Side-chain swaps in a nanobody against a DUF1289 protein

The surface covered by this nanobody belonged to a DUF1289 domain-containing protein from Rhodobacterales. It was largely helical, with leucine, alanine, valine and methionine side chains set among glutamines, and it included a loop bearing a histidine.

Target sequence: MGKLPSPCIDVCKYKRAGHCIACSMTKPQKKAFKQIKVAEQRAGFVQLVMAQQAVMGKFPAWPEVYARKCRKKGVAPPDLPEG

Starting nanobody: QVQLVESGGGVVQPGRSLRLSCAASGFIISNYYSGWYRQAPGKQRELVASIDALVSSTNYADSVKGRFTISRDNSKNTMYLQMNSLKPEDTAVYYCATIVYRGGRYYPYWGQGTQVTVSS

Computed backbone of the complex, before any changes:
């Protein structure tokens, strides 16, 4: 239905070599996401961000917080990483 | 068959340099997010440096800024980590990793690792 929201969950601590410790995005990636208007492209970007989390380190609260963010916007959460 | 093979590790004295290589096969390394990670005994694996293909930027952990440089040579399909002014705390197994788009999904791939030991 709607577009997936930003993977950012308002932790915004760029302590992993410039990547956020929670969502895994860099500041340029966060800015690039805001420029994407097509729903399929936003979903692909979110999948990329989840793969980044798998290689960089997981933030335990991210899956639940992001799923809640999606539900508040009326969007089905994507398949989230299980660990 | 995506494969990453690290090389260039060794035992060196503090203050010396090493250059690590990550040779990629089965995909074009410059098309995808790639990075160097390290894991010291008893520690969690940590990101050292990354190249982001999407926004064409390089990123470094604070502990290595000014000493380490990530780069790639597209003609050799190889990513590098130049490590200057090595310190004992840089001792670790170093891994390269990349995130490759295949079959409609993004997958992480890892190399086998190469040992770097910095000691007097």
């Amino acid at each position: 239905m709607g577009k997936l929201p930003s993977p950012c969950i308002d932790v915004c601590k760029y302590k992993r070599a410039g990547h956020c410790i929670a969502c895994s995005m860099t500041k340029p990636q966060k800015k690039a996401f805001k420029q994407i208007k097509v729903a399929e492209q936003r979903a692909g970007f979110v999948q990329l961000v989840m793969a980044q989390q798998a290689v960089m380190g997981k933030f335990p609260a991210w899956p639940e917080v992001y799923a809640r963010k999606c539900r508040k916007k009326g969007v089905a959460p994507p398949d989230l990483p299980e660990g | 068959q995506v494969q990453l093979v690290e090389s260039g590790g060794g035992v060196v004295q503090p203050g010396r340099s090493l250059r690590l290589s990550c040779a990629a096969s089965g995909f074009i390394i410059s098309n995808y997010y790639s990075g160097w990670y390290r894991q010291a005994p008893g520690k969690q694996r940590e990101l050292v440096a990354s190249i982001d293909a999407l926004v064409s930027s390089t990123n470094y952990a604070d502990s290595v800024k000014g000493r380490f440089t990530i780069s790639r040579d597209n003609s050799k399909n190889t990513m590098y980590l130049q490590m200057n002014s090595l310190k004992p705390e840089d001792t670790a197994v170093y891994y390269c990793a990349t995130i490759v788009y295949r079959g409609g999904r993004y997958y992480p791939y890892w190399g086998q690792g190469t040992q770097v030991t910095v000691s007097s």

Residues are numbered sequentially along each chain, not by an antibody scheme. At the start, the binder's CDR1 and CDR2 loops met target His19, CDR2 also reached target Pro28, Gln29 and Phe45, and CDR3 lay along the target helix from Gln47 to Val55. Framework residues helped cover target Ala17, His19, Val55 and Met56. All structures and binding changes here were computed, not measured. Each mutant was compared with the baseline, the best design up to that point.

1. The first mutant combined Gly104Thr, Arg105Ile and Pro108Met in CDR3. Gly104 had no steady contact, Arg105 grazed target Gln47, and Pro108 rested on target Val55. The mutant ranked lower than the baseline and was dropped. It could not be placed reliably on the target, so its contacts were unknown, though losing the rigid proline may have loosened the loop.

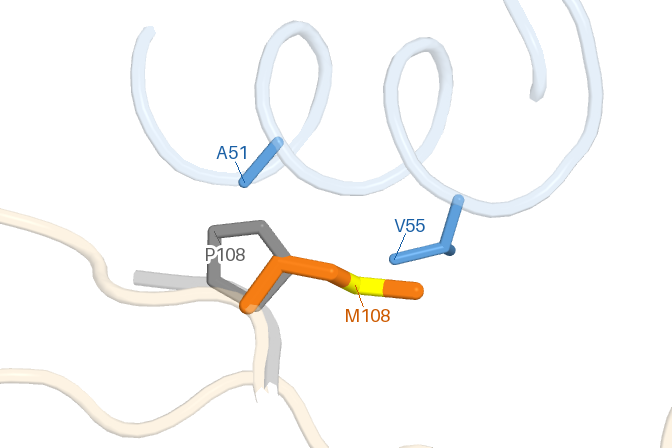
Pro108Met laid onto the baseline pose, with the old side chain gray, the new one orange, and target Ala51 and Val55 blue. In every panel, a dashed line is a polar contact in that particular model; the text goes by what most predictions agree on, which may be fewer bonds.

2. Arg105Ile and Pro108Met, at the positions beside target Gln47 and Val55, were next joined by Val100Leu, at a CDR3 position with no steady contact. The set was predicted to weaken binding. No dependable pose emerged. Suspicion fell on the two swaps shared with mutant 1, but neither was tested alone.

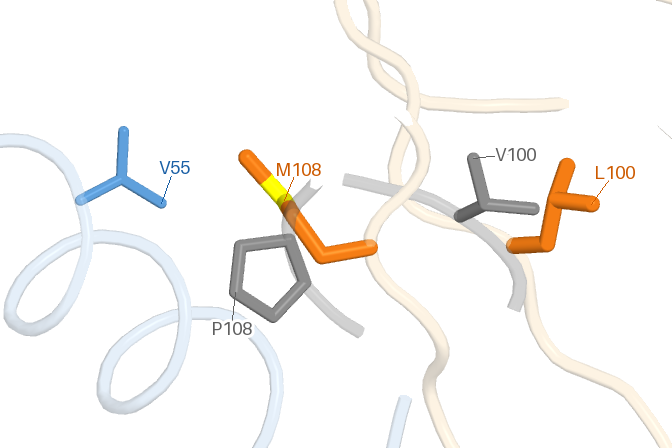
Pro108Met and Val100Leu, shown with target Val55.

3. Tyr33Phe in CDR1 accompanied Ser50Lys and Asn59Ser in CDR2. Tyr33 and Ser50 both hydrogen-bonded to target His19, Tyr33 also lay against target His19 and Met56, and Asn59 brushed target Ala17, His19 and Thr26. The combination was predicted to be neutral, and the baseline stood. In a shifted pose, Lys50 kept the bond to His19, while Phe33, lacking the hydroxyl, settled against target Val55 and Met56. New CDR3 packing against target Gln47 and Ala54 may have offset losses that included the bond from binder Asp52 to target Gln29.

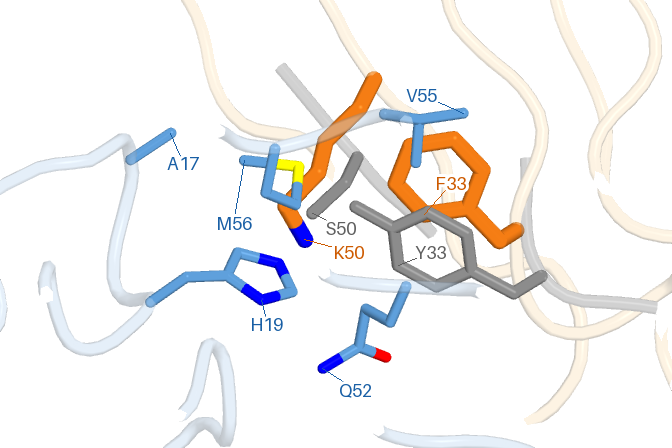
Tyr33Phe and Ser50Lys, with target Ala17, His19, Gln52, Val55 and Met56.

4. This mutant carried Asp52Tyr and Val55Leu in CDR2, plus Pro108Trp. Asp52 hydrogen-bonded to target Gln29, the binder's Val55 touched target Pro28, and Pro108 touched the target's Val55. It scored below the baseline. Its position on the target was uncertain, but all three side chains had grown, so crowding was a plausible cause.

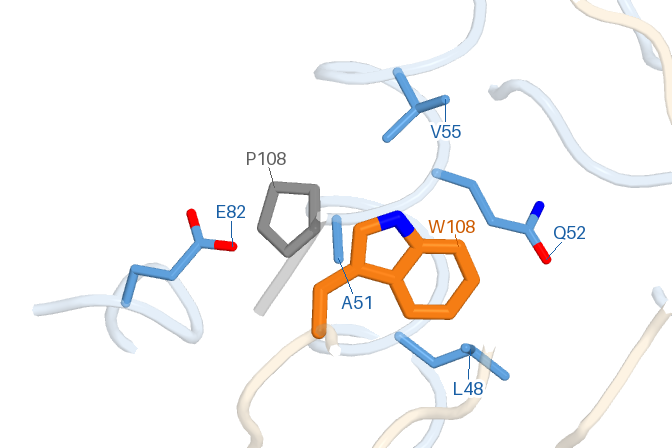
Pro108Trp, with target Leu48, Ala51, Gln52, Val55 and Glu82.

5. Asp52Ala, Arg105Tyr and Pro108Glu replaced residues that respectively bonded to target Gln29, skimmed target Gln47 and leaned on target Val55. These swaps were expected to reduce affinity. No reliable complex was obtained. A glutamate at 108 would have brought charge to a nonpolar patch, a possible liability that could not be separated from the other changes.

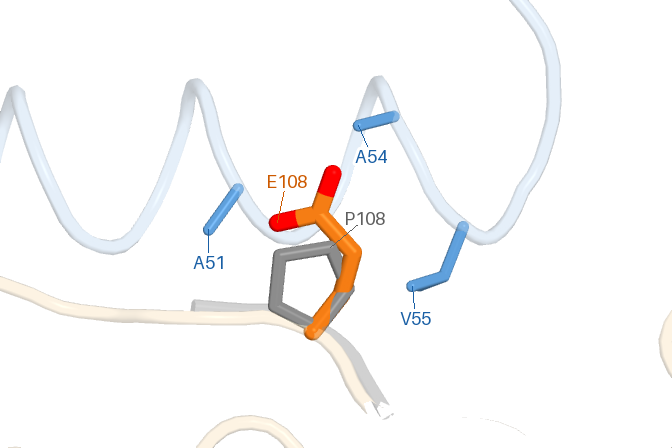
Pro108Glu, with target Ala51, Ala54 and Val55.

6. Val55Trp was combined with Arg105Asn and Tyr106Asn. Binder Val55 sat against target Pro28, Arg105 lay at the edge of target Gln47, and Tyr106 in CDR3 covered target Gln47 and Leu48. The mutant ranked lower. Its contacts could not be assigned, although a small, polar asparagine seemed a poor substitute for an aromatic ring over leucine.

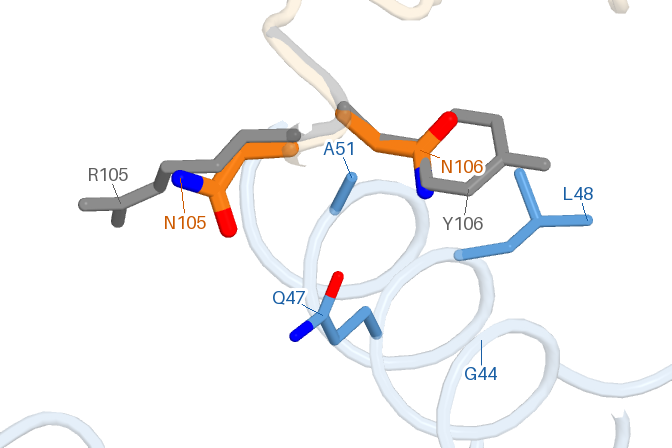
Tyr106Asn and Arg105Asn, with target Gly44, Gln47, Leu48 and Ala51.

7. The next swaps were Asp52Gln, Gly104Asn and Tyr106Phe. Asp52 bonded to target Gln29, Gly104 had no regular partner, and Tyr106 lay over target Gln47 and Leu48. Binding was predicted to weaken, and no trustworthy pose was found. Keeping a ring at 106 was thus insufficient here, and the cost could have come from the missing hydroxyl or either accompanying swap.

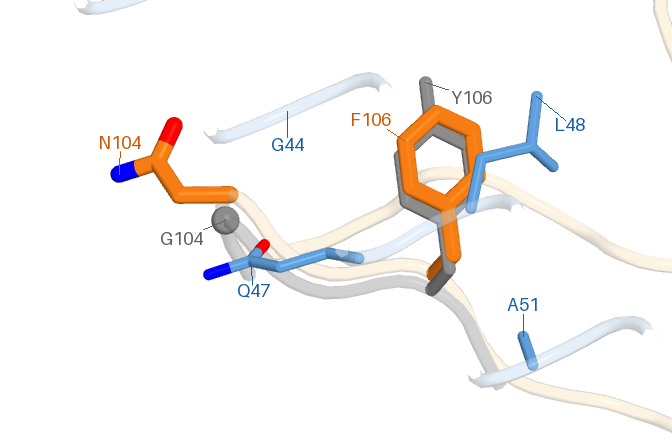
Tyr106Phe and Gly104Asn, with target Gly44, Gln47, Leu48 and Ala51.

8. Ser50Glu and Asn59Trp came with Ile99Trp in CDR3. Ser50 bonded to target His19, Asn59 brushed the same region, and Ile99 nestled among target Leu48, Ala51, Gln52 and Val55. This mutant scored far below the baseline. It had no reliable placement. Tryptophan may have been too large for the space isoleucine filled, although the CDR2 swaps also added charge and bulk.

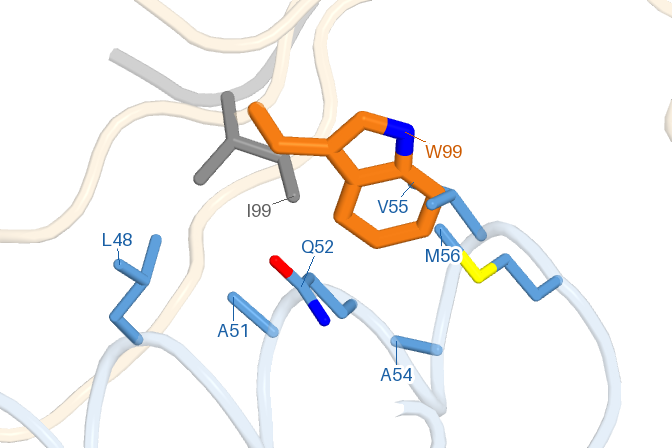
Ile99Trp laid onto the baseline pose, with target Leu48, Ala51, Gln52 and Val55.

9. Asp52Thr, Ile99Phe and Tyr106Leu altered the hydrogen-bond partner of target Gln29 and the CDR3 side chains that met at target Leu48. Together they were predicted to be strongly deleterious, leaving the starting design as the baseline. The pose was again unresolved. As with mutant 8, the result was consistent with a poor fit for aromatic rings at 99.

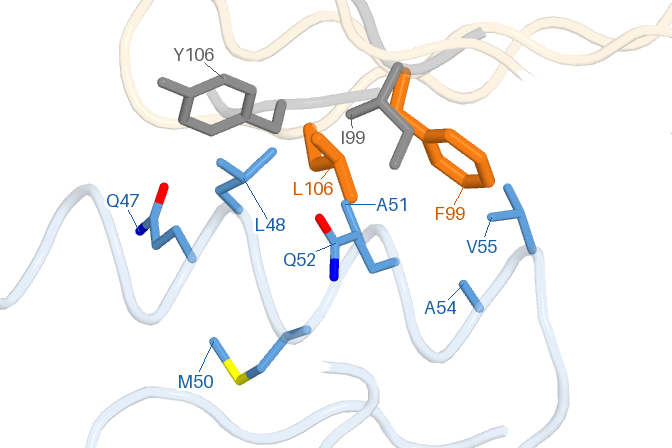
Tyr106Leu and Ile99Phe laid onto the baseline pose, with target Gln47, Leu48, Ala51, Gln52 and Val55.

10. Tyr33Gln was combined with Thr58Ile in CDR2 and Tyr107Arg in CDR3. Tyr33 bonded to target His19 and pressed against it and Met56, whereas Thr58 and Tyr107 made no steady contact. The mutant ranked far higher and became the baseline, carrying all three swaps forward. Gln33 only grazed target His19, Gln52 and Met56, and neither Ile58 nor Arg107 gained a steady partner. These contacts did not explain the improvement.

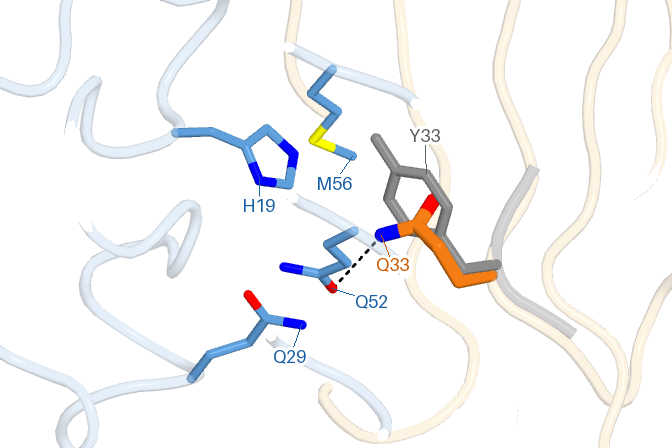
Tyr33Gln, with target His19, Gln29, Gln52 and Met56.

11. The reversion Gln33Tyr came with Asn59His and Tyr106Val. Gln33 and Asn59 touched the region of target His19 lightly, while Tyr106 covered target Gln47 and Leu48 and now bonded to Gln47 through its backbone. The swaps were expected to reduce affinity and were not kept. Tyr33 regained its bond to His19, and His59 met target Thr26. Val106 touched target Gln47 and Pro81 and formed a backbone hydrogen bond with target Glu82, which also made a salt bridge with binder Arg105. These gains apparently did not repay the loss of Leu48 packing at 106, the return of tyrosine at 33, or both.

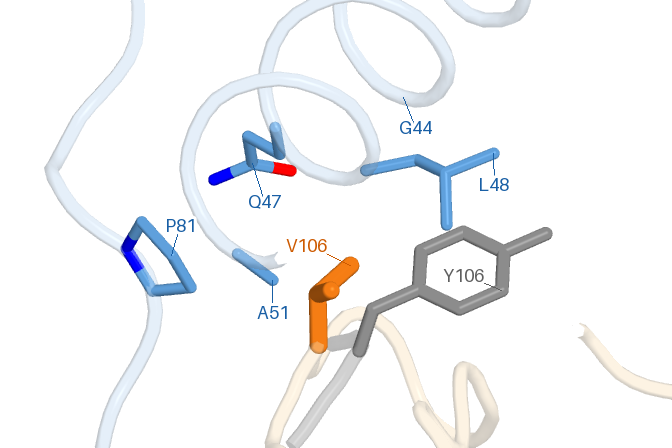
Tyr106Val, with target Gly44, Gln47, Leu48, Ala51 and Pro81.

12. Asp52Asn, Val55Thr and Ile99Val were tried together. In the baseline, Asp52 only brushed target Gln29, binder Val55 lay against target Pro28 and Gln29, and Ile99 contacted target Leu48, Ala51 and Gln52. The mutant ranked far lower. Asn52 remained marginal, Thr55 scarcely reached Pro28, and Val99 exchanged target Gln52 for target Val55. A polar group at binder position 55 and a shorter side chain at 99 may each have loosened the nonpolar fit.

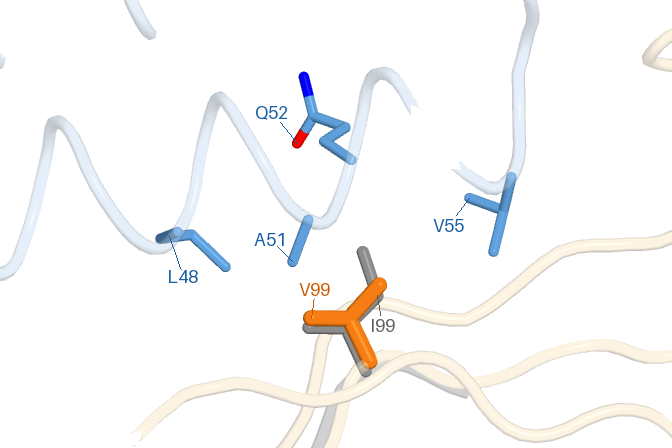
Ile99Val, with target Leu48, Ala51, Gln52 and Val55.

13. Leu54Thr in CDR2 accompanied Asn59Val and Tyr106Leu. Leu54 and Tyr106 both rested on target Leu48, the tyrosine also engaged target Gln47, and Asn59 skimmed target Ala17 through His19 and Thr26. Binding was predicted to weaken greatly. Thr54 had no steady contact, Val59 grazed Thr26, and Leu106 retained only Gln47. The pose shifted, parting binder Ser50 from its hydrogen bond to target His19 and binder Val55 from target Pro28. Reduced cover over Leu48 may have unsettled the wider interface.

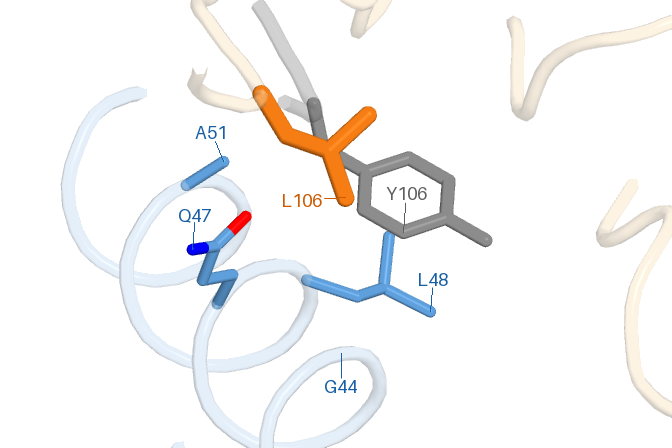
Tyr106Leu, with target Gly44, Gln47, Leu48 and Ala51.

14. Val55Met, Ile99Trp and Pro108Phe enlarged three binder side chains. The valine touched target Pro28 and Gln29, the isoleucine target Leu48, Ala51 and Gln52, and the proline target Val55. The mutant scored far below the baseline and could not be positioned with confidence. Excess bulk against the helix was a reasonable inference, in keeping with mutants 8 and 9.

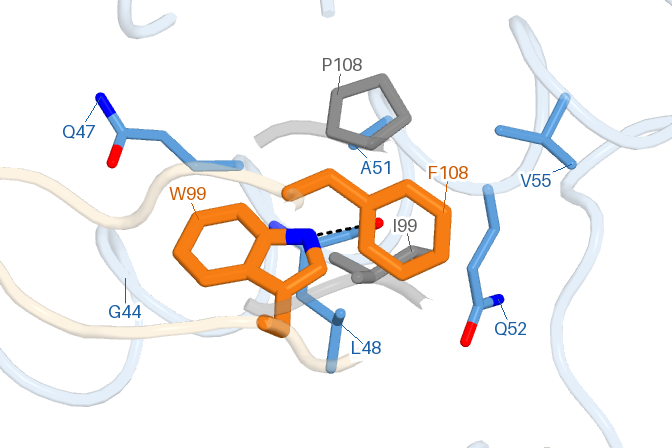
Ile99Trp and Pro108Phe, with target Gln47, Leu48, Ala51, Gln52 and Val55.

15. Asp52Ser and Val55Pro were joined by the reversion Arg107Tyr. Asp52 grazed target Gln29, binder Val55 lay against target Pro28 and Gln29, and Arg107 had no steady contact. Predicted to strengthen binding, this mutant became the baseline. Ser52 hydrogen-bonded to target His19, Pro55 preserved the valine's contacts, and Tyr107 found no steady partner. The backbone of binder Ala53 gained a bond to Gln29, while binder Gln33 and Arg105 settled against target Gln52 and Gln47, respectively. A small hydroxyl side chain and a rigid proline may together have seated CDR2 better, but no swap was isolated.

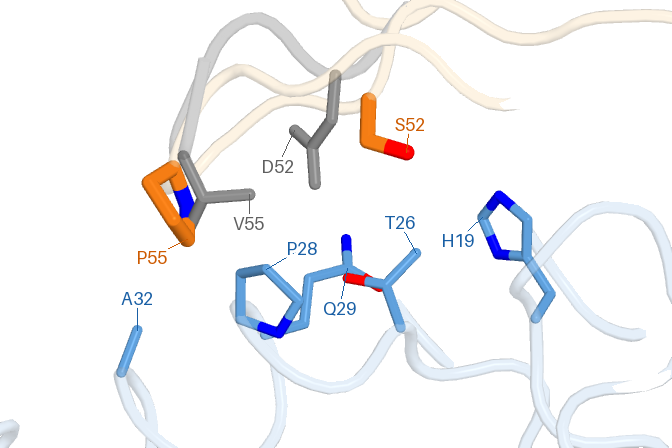
Val55Pro and Asp52Ser, with target His19, Thr26, Pro28, Gln29 and Ala32.

16. Ser52Gly, Leu54Phe and Tyr106Leu were made together. Ser52 bonded to target His19, Leu54 touched target Leu48, and Tyr106 engaged target Gln47 and Leu48. The set was predicted to be strongly deleterious and was discarded. No reliable pose was available, but glycine lacked the serine's hydroxyl, and the other swaps may have spoiled the fit around Leu48.

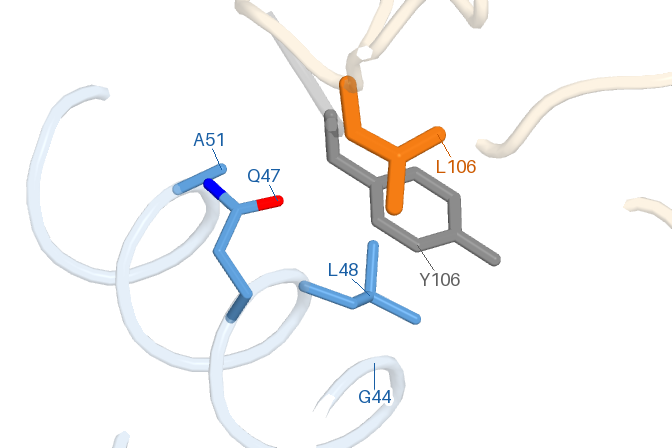
Tyr106Leu laid onto the baseline pose, with target Gly44, Gln47, Leu48 and Ala51.

The best design was mutant 15, which differed from the start by Tyr33Gln, Asp52Ser, Val55Pro and Thr58Ile. It ranked far higher than the starting nanobody, and its interface was predicted with moderate confidence.

Final nanobody: QVQLVESGGGVVQPGRSLRLSCAASGFIISNYQSGWYRQAPGKQRELVASISALPSSINYADSVKGRFTISRDNSKNTMYLQMNSLKPEDTAVYYCATIVYRGGRYYPYWGQGTQVTVSS

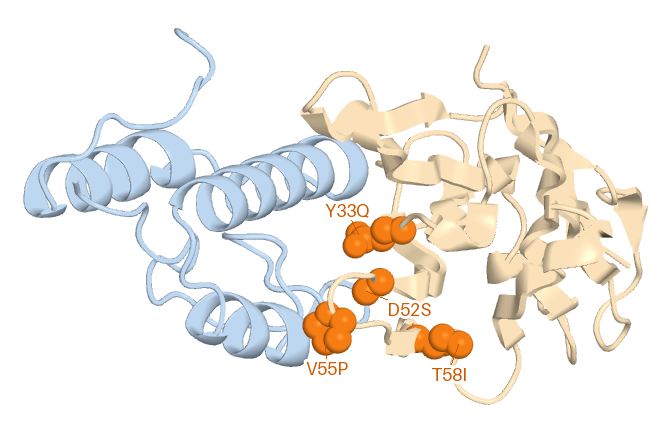
The whole final complex, with the target pale blue, the binder pale orange, and side chains that differ from the start as orange spheres.

Along the target helix, the predictions favored closely fitted, largely nonpolar side chains. Binder Leu54, Ile99 and Tyr106 converged on target Leu48, with Arg105 and Tyr106 also engaging target Gln47. Binder Pro108 and framework Tyr37 and Trp110 covered target Val55, while framework Leu47 met target Ala17, His19 and Met56. At the polar sites, the favored design offered small hydrogen-bonding serines at 50 and 52 to target His19, Gln33 to target Gln52, and the Ala53 backbone to target Gln29, with a compact Pro55 against target Pro28.

Every mutant that replaced binder Leu54, Ile99, Tyr106 or Pro108 ranked lower, although swaps always came in groups and individual blame remained uncertain. The predictions therefore favored keeping those residues and avoiding aromatic bulk or a shorter side chain at 99, large or charged residues at 108, and large or polar residues at binder position 55.